# Side-chain substitutions in a minibinder against a Kurthia phosphatase domain

The starting design was an 82-residue minibinder built on four helices, and the model found no reliable way to seat it on its target, a PPM-type phosphatase domain-containing protein from Kurthia. All structures and binding changes described here were computed, and none was confirmed by measurement.

Target sequence: MVSKIKWSYHVFQRNKKEYDVCGDGFFIGEFGERIVCVVTDGLGSGPNAHESAKLVTQAVEQYSETLSIQDMMHRCNEALRMQQGAVASILYIDSTQQQIHYCGVGNISCYLIHENNVSYPKPHYGYLAGKRINPFVETFSFTKGDRCFLHSDGIEVNDVKQLVDCTTWQALRQDDTEQYLTYKDDDLTYVMLNL

Starting design: MKVPLDPDKKEEIDEAIKKMTPEERDEYWDEFEKLIDKLLGDGKLKGNLTDEDVRKLRGAATVAQILQVLKDIKEKKEKKKQ

This is the structural model for those sequences.
Amino acid sequence: MVSKIKWSYHVFQRNKKEYDVCGDGFFIGEFGERIVCVVTDGLGSGPNAHESAKLVTQAVEQYSETLSIQDMMHRCNEALRMQQGAVASILYIDSTQQQIHYCGVGNISCYLIHENNVSYPKPHYGYLAGKRINPFVETFSFTKGDRCFLHSDGIEVNDVKQLVDCTTWQALRQDDTEQYLTYKDDDLTYVMLNL
Amino acid sequence: MKVPLDPDKKEEIDEAIKKMTPEERDEYWDEFEKLIDKLLGDGKLKGNLTDEDVRKLRGAATVAQILQVLKDIKEKKEKKKQ
């Protein structure tokens, strides 16, 4: 019998001021021994960006239990063939093997935090719109207590090294962000995972 | 297709991309990707790009974003020479 890890998450999201919908999206779920996280940002703005982000998150929710992370990214790409497109970062966290798999296309930032160290998974530049993509998968080991921080491009982290600090982490989990993050006039999303 | 990397022509390039068919856009992106991969390779070998510069280029979503990063890098280098 495979034991599941005890994990938690926190999400912060706000829309760009002139729109009732968010052009960013996220999905976080657990399917057996796999924790899945996607953060996505629809290109453009308003309803078109929202629809693109929704197609990505719905595809991940529906298929990520059975698809490899690389095939999941290709599925997201195909879902966007008739859209302006989106960028996305996907994490598959394998609790049995204690591995994090990352696949990213575009500018959703991801930081993996282990003790006092931050790792920066490498995205492939570009975007998803049904055109040919060449994503690659990067794999990291993790241990209990490791953390992940993802954010859309509406957010700039003031000092990435401070993310390792417990006080900073706790503040961000309480949406107390002004000291640590700088916001653009854009849709804003960050996701925190505690493993 | 010839794809310029001139950050000072960013708006001209953006307008040209808007007029492309999906097939033309895919071909343009393929050639643009080759140029960016070459830039990343040459930049790492010559030490012209910081780790942050490489990260920003690798995470860019659009041609316009890549051109903006290149413009910022060019401006940093010009300030250091003064």

Substitutions always refer to the binder, and each variant was made from the best design so far.

## 1. R58L/A61L

The predicted effect of R58L/A61L on binding was a reduction. Leucine replaced a charged side chain in helix 3 and a small one in the following loop, but the binder still had no dependable pose.

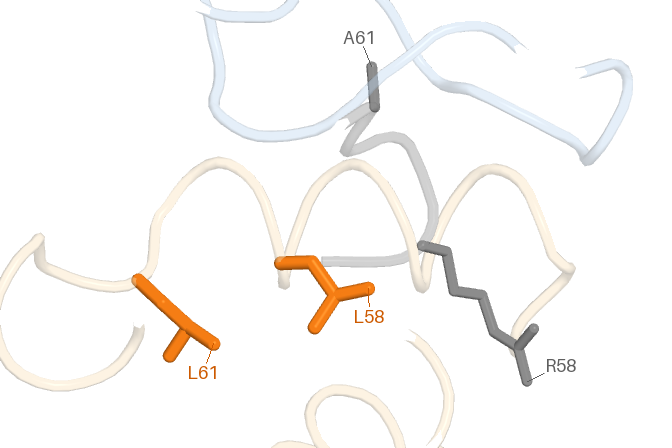
R58L/A61L, old binder overlaid on the new pose, with no target residue near enough to draw; throughout the close-ups, old side chains are gray, new ones orange and target residues blue. Only one of the repeated predictions is pictured each time, with dashes for its possible hydrogen bonds; some don't hold up in repeat predictions, and the text doesn't count them.

## 2. E33R/D37N/A60L/Q65M

Modelling E33R/D37N/A60L/Q65M suggested poorer binding. Helix 2 lost two acidic groups, while loop position 60 and position 65 in helix 4 became more hydrophobic. Placement remained too uncertain to reveal a cause.

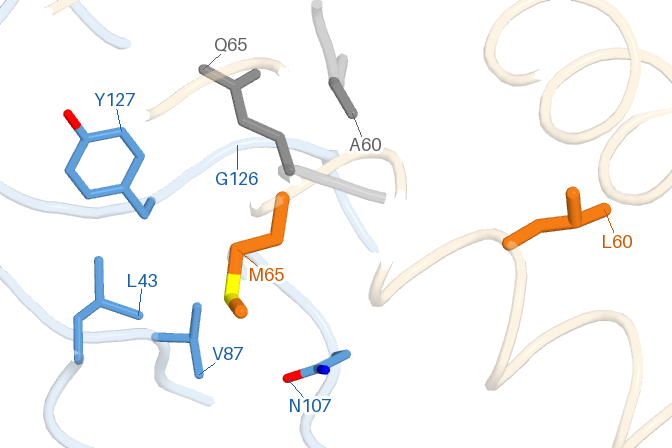
Q65M and A60L, old binder overlaid on the new pose, with target L43, V87, N107, G126 and Y127.

## 3. E33P/A60Q

The E33P/A60Q variant's predicted affinity decreased. Proline lacks a backbone hydrogen-bond donor and may have disturbed helix 2, although its effect could not be separated from that of the loop glutamine. No clear pose emerged.

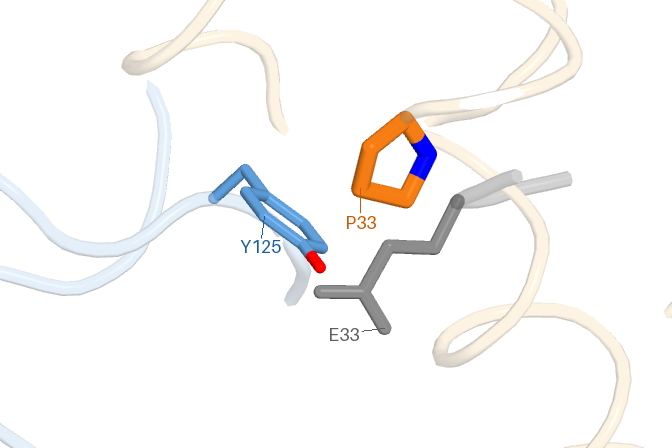
E33P, old binder overlaid on the new pose, with target Y125.

## 4. E33F/R55Q

After E33F/R55Q, computed affinity was reduced. An aromatic ring in helix 2 and a neutral amide in helix 3 each replaced a charge, without settling the binder on the target.

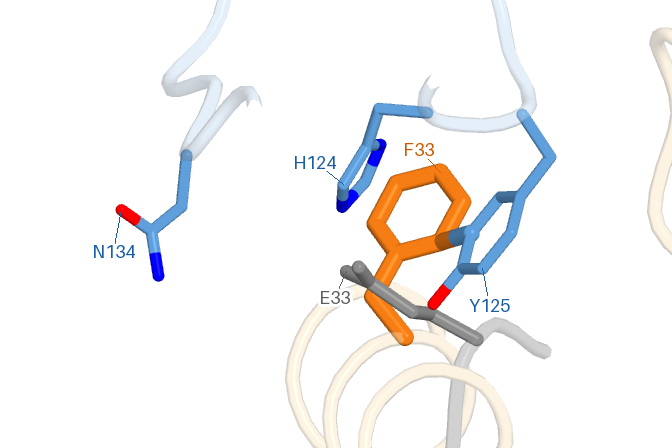
E33F with target H124, Y125 and N134.

## 5. E33Q/R55S

In short, E33Q/R55S was predicted to bind worse. The same positions now held neutral polar side chains, and there were again no trustworthy contacts to interpret.

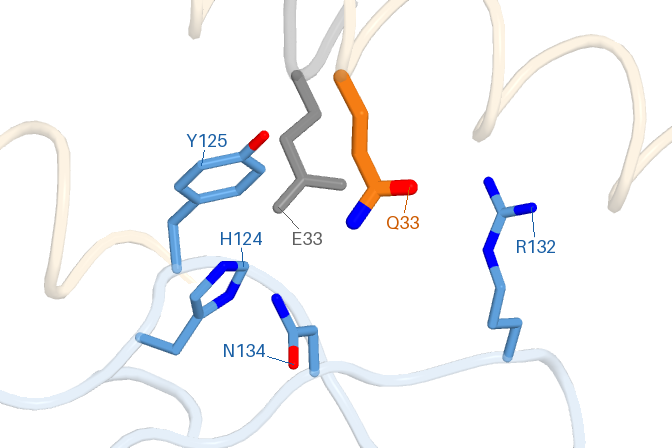
E33Q with target H124, Y125, R132 and N134.

## 6. D26F/D30N

The modelled effect of D26F/D30N was weaker binding. The substitutions removed negative charges one turn apart on helix 2, and the pose stayed unresolved.

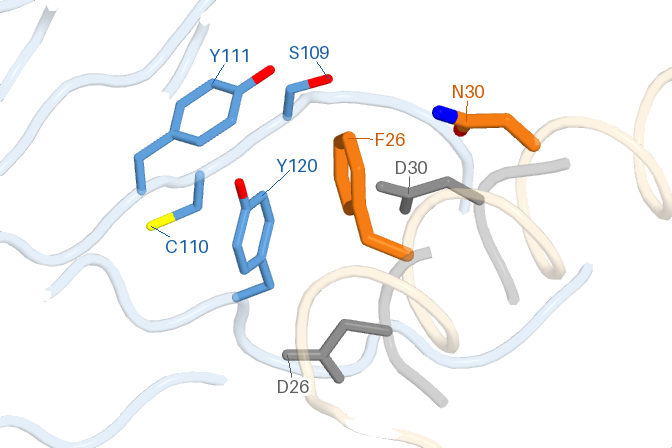
D26F/D30N, old binder overlaid on the new pose, with target S109, C110, Y111 and Y120.

## 7. L40T/A61F

Calculations on L40T/A61F pointed to poorer binding. Threonine is less suited to a helix than leucine and may have loosened helix 2, while phenylalanine added bulk to the loop. Neither could be tied to a reliable contact.

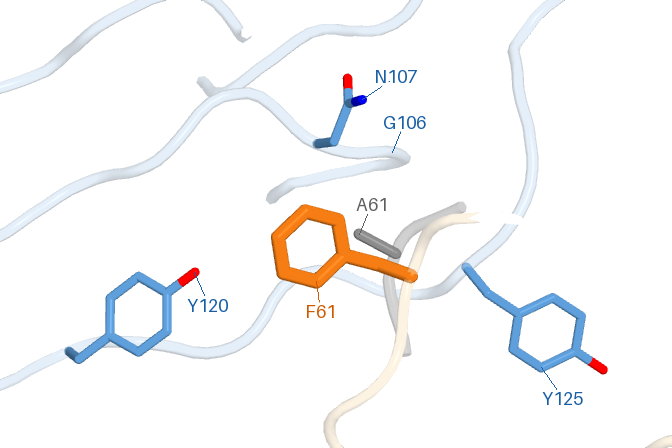
A61F, old binder overlaid on the new pose, with target G106, N107, Y120 and Y125.

## 8. D37G/L57M

The D37G/L57M variant's computed affinity fell. Glycine in helix 2 and methionine in helix 3 were both more flexible than the residues they replaced, and docking remained ambiguous. The starting design was still the best so far.

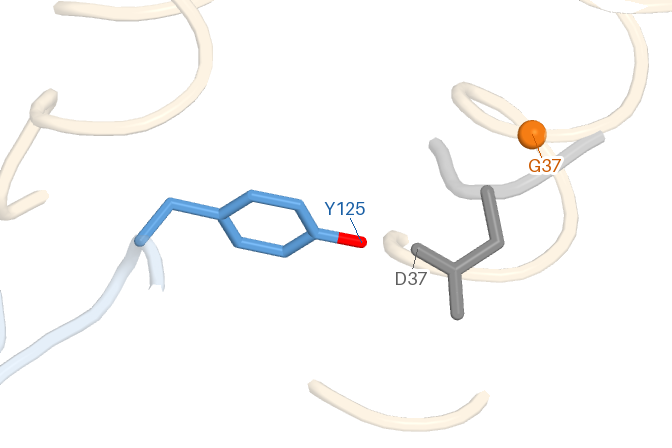
D37G with target Y125.

## 9. P22L/K38E

After P22L/K38E, predicted affinity improved, and the binder took up a well-defined pose. L22, early in helix 2, packed against the target's R81, whose long side chain offers nonpolar surface. E38, further along the helix, made no persistent target contact and may have acted through charge or the fold. Both substitutions were carried forward.

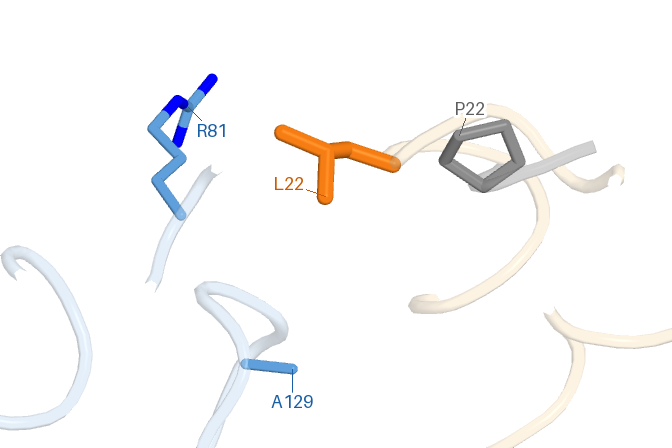
P22L with target R81 and A129.

## 10. E33R/I36F

In brief, E33R/I36F was expected to bind far worse. Both original helix 2 residues had packed against the target's Y125, and the variant lost its defined pose. A reversed charge or a bulkier side chain may have been hard to accommodate beside that ring.

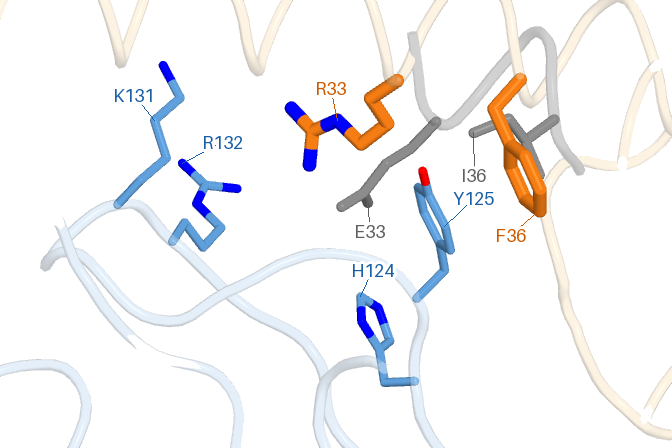
E33R/I36F with target H124, Y125, K131 and R132.

## 11. R55F/G59R

The predicted effect of R55F/G59R, both in helix 3, was an improvement. F55 kept the arginine's packing against the target's Y120, plausibly with a better match of ring to ring. G59 had formed a backbone-to-backbone hydrogen bond with target N107; R59 instead hydrogen-bonded to the backbone of P121 and lay against P123, a role suited to a long chain with a polar tip. Although the binder's I66 lost its packing on target Y125, this became the best design so far.

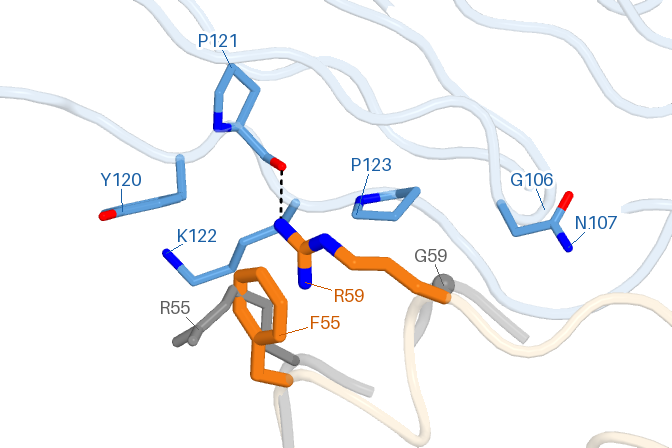
R55F/G59R with target G106, N107, Y120, P121, K122 and P123.

## 12. W29F/R59G

Modelling W29F/R59G suggested much poorer binding, and the pose became uncertain. W29 in helix 2 had packed against the target's Y125, G126, Y127 and K131, a surface that a smaller ring might not cover. R59G also gave up the contacts with target P121 and P123. Since variant 9 had docked with glycine there, suspicion fell mainly on losing the tryptophan.

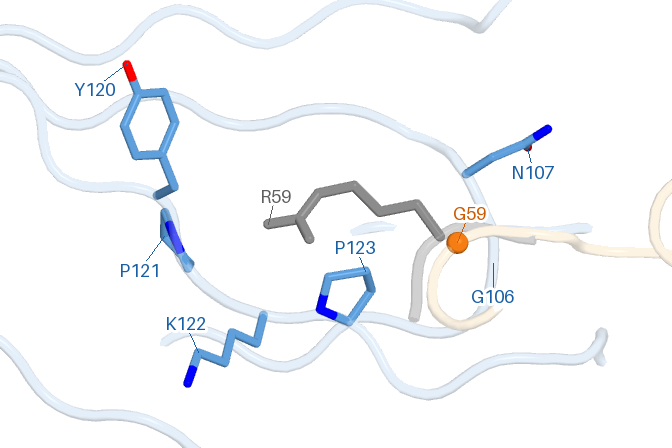
R59G with target G106, N107, Y120, P121, K122 and P123.

## 13. L40R/Q65L

The L40R/Q65L variant's predicted affinity dropped sharply, and no reliable pose survived. L40 in helix 2 had only grazed the target's Y125, while Q65 in helix 4 had hydrogen-bonded to target N107. Leucine could not supply that bond, and a charge at position 40 may also have disturbed the binder's own packing.

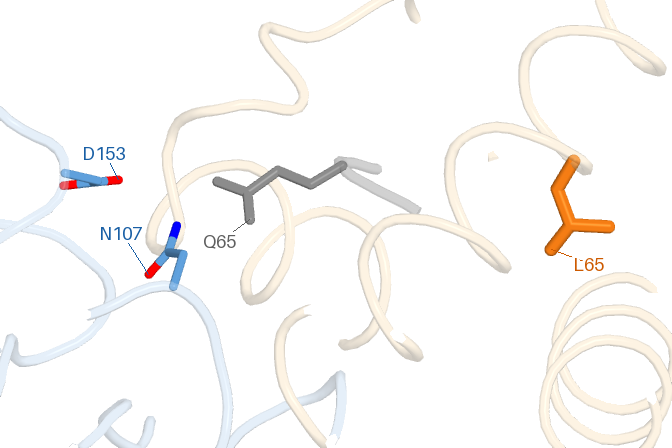
Q65L, variant overlaid on the earlier design's pose, with target N107 and D153.

## 14. D26E/I36V/L45K/N48E

After D26E/I36V/L45K/N48E, computed affinity improved. In helix 2, D26 had hydrogen-bonded to the backbone of the target's R132, whereas the longer E26 packed against K131. The smaller V36 stayed against target Y125. Positions 45, in helix 2, and 48, in the next loop, had no lasting target contact before or after.

Elsewhere, the binder's E33 gained a hydrogen bond to H124 and I66 returned to Y125, while R58 left P123. No single substitution could be credited, and all four were kept.

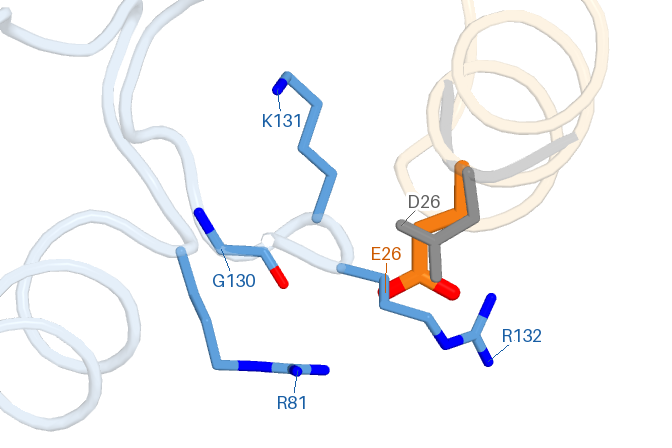
D26E with target R81, G130, K131 and R132.

## 15. K18R/K77E

In short, K18R/K77E was predicted to bind worse. Position 18 in helix 1 merely brushed the target's Q84 with either side chain, and position 77 in helix 4 had no stable target contact. The binder's L40 lost its packing on target Y125, but the contacts offered little further explanation.

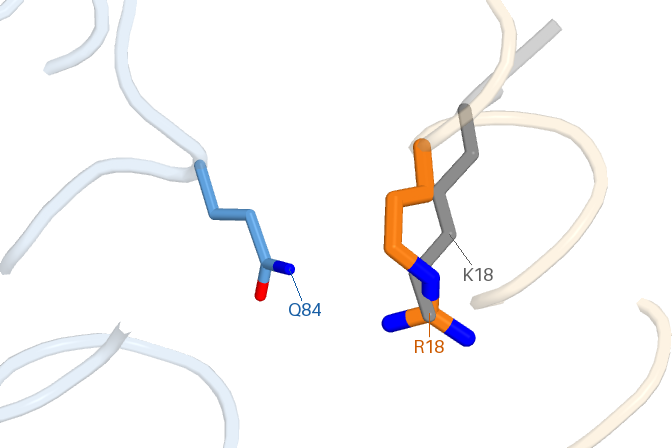
K18R with target Q84.

## 16. W29A/L49K

The modelled effect of W29A/L49K on binding was a large reduction, with loss of the pose. Alanine removed the ring that had spanned the target's Y125, G126, Y127 and K131. Loop residue L49 had made no regular target contact, though it may have supported the fold. Together with variant 12, this suggested that W29 was an anchor.

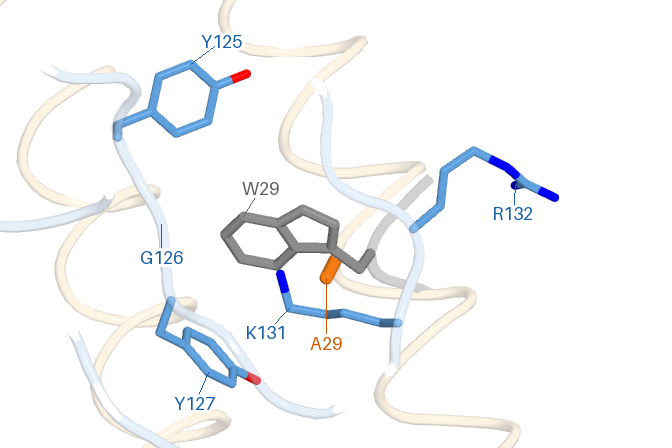
W29A, variant overlaid on the earlier design's pose, with target Y125, G126, Y127, K131 and R132.

## 17. K18R/G43L

Calculations on K18R/G43L indicated essentially unchanged binding. R18 again only skimmed the target's Q84, and position 43 in helix 2 had no steady contact as glycine or leucine. The binder's R58 gained packing and a hydrogen bond to the backbone at target P123, while L40 lost its packing on Y125, changes that may have offset each other. Variant 14 remained the best design so far.

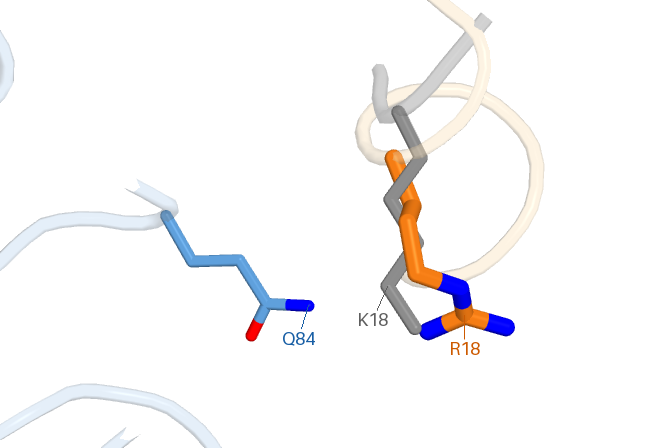
K18R with target Q84.

## 18. G43L/L57F

The G43L/L57F variant's predicted affinity increased. In helix 3, L57 had scarcely reached the target's Y125, whereas F57 packed against it. The binder's L43 still made no persistent target contact. As G43L had also appeared in the neutral variant 17, the new ring was the likelier contributor, though it was never tested alone.

The binder's R25 gained packing on A129 and R58 on P123, and E26 hydrogen-bonded to the backbone of R132. Meanwhile, binder E33 lost its hydrogen bonds to H124 and Y125, and D37 its bond to Y125. Both substitutions were kept.

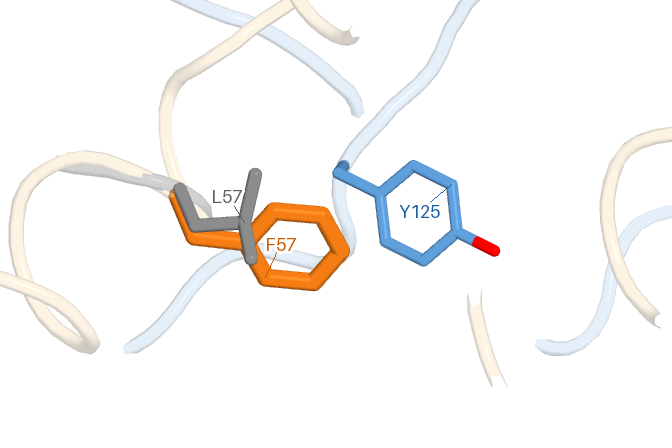
L57F with target Y125.

## The resulting design and what the target favored

Variant 18 was the best overall, with a confidently modelled interface and far better predicted binding than the start. It carried P22L/D26E/I36V/K38E/G43L/L45K/N48E/R55F/L57F/G59R.

Final design: MKVPLDPDKKEEIDEAIKKMTLEEREEYWDEFEKLVDELLGDLKKKGELTDEDVFKFRRAATVAQILQVLKDIKEKKEKKKQ

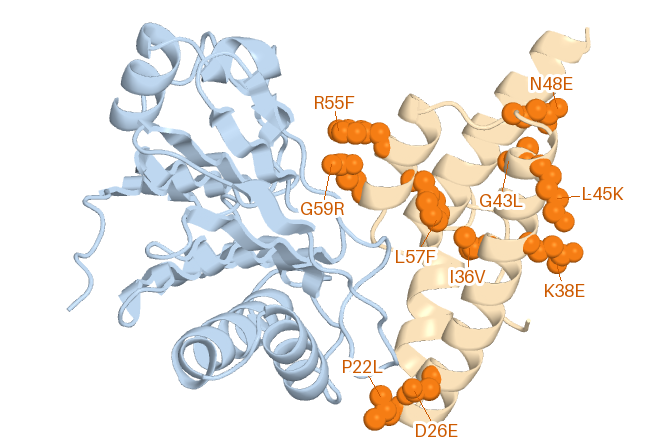
The final complex, with the target pale blue, the binder pale orange and side chains that differ from the start as orange spheres.

The predictions favored a binder that enclosed the target's Y125 in hydrophobic side chains: tryptophan at 29, a compact branched residue at 36, phenylalanine at 57 and isoleucine at 66. Backbone hydrogen bonds from binder R58 to Y125 and from A60 to G126 held the same target loop, with A61 packed against N107.

On one flank, the predictions favored an aromatic residue at 55 against target Y120, and long arginine side chains at 58 and 59 along P121 to P123. On the other, they favored leucine at 22 against R81 and G130, arginine at 25 to reach the backbones of Q83 and A129, and acidic residues at 26 and 30, which formed salt bridges with R132.

The changes to avoid were those that accompanied loss of the modelled pose: shrinking W29, placing arginine at 33 with a bulky ring at 36, and charging position 40 while removing the polar group at 65. Each was tested alongside another substitution, so these cautions applied most firmly to the combinations tried.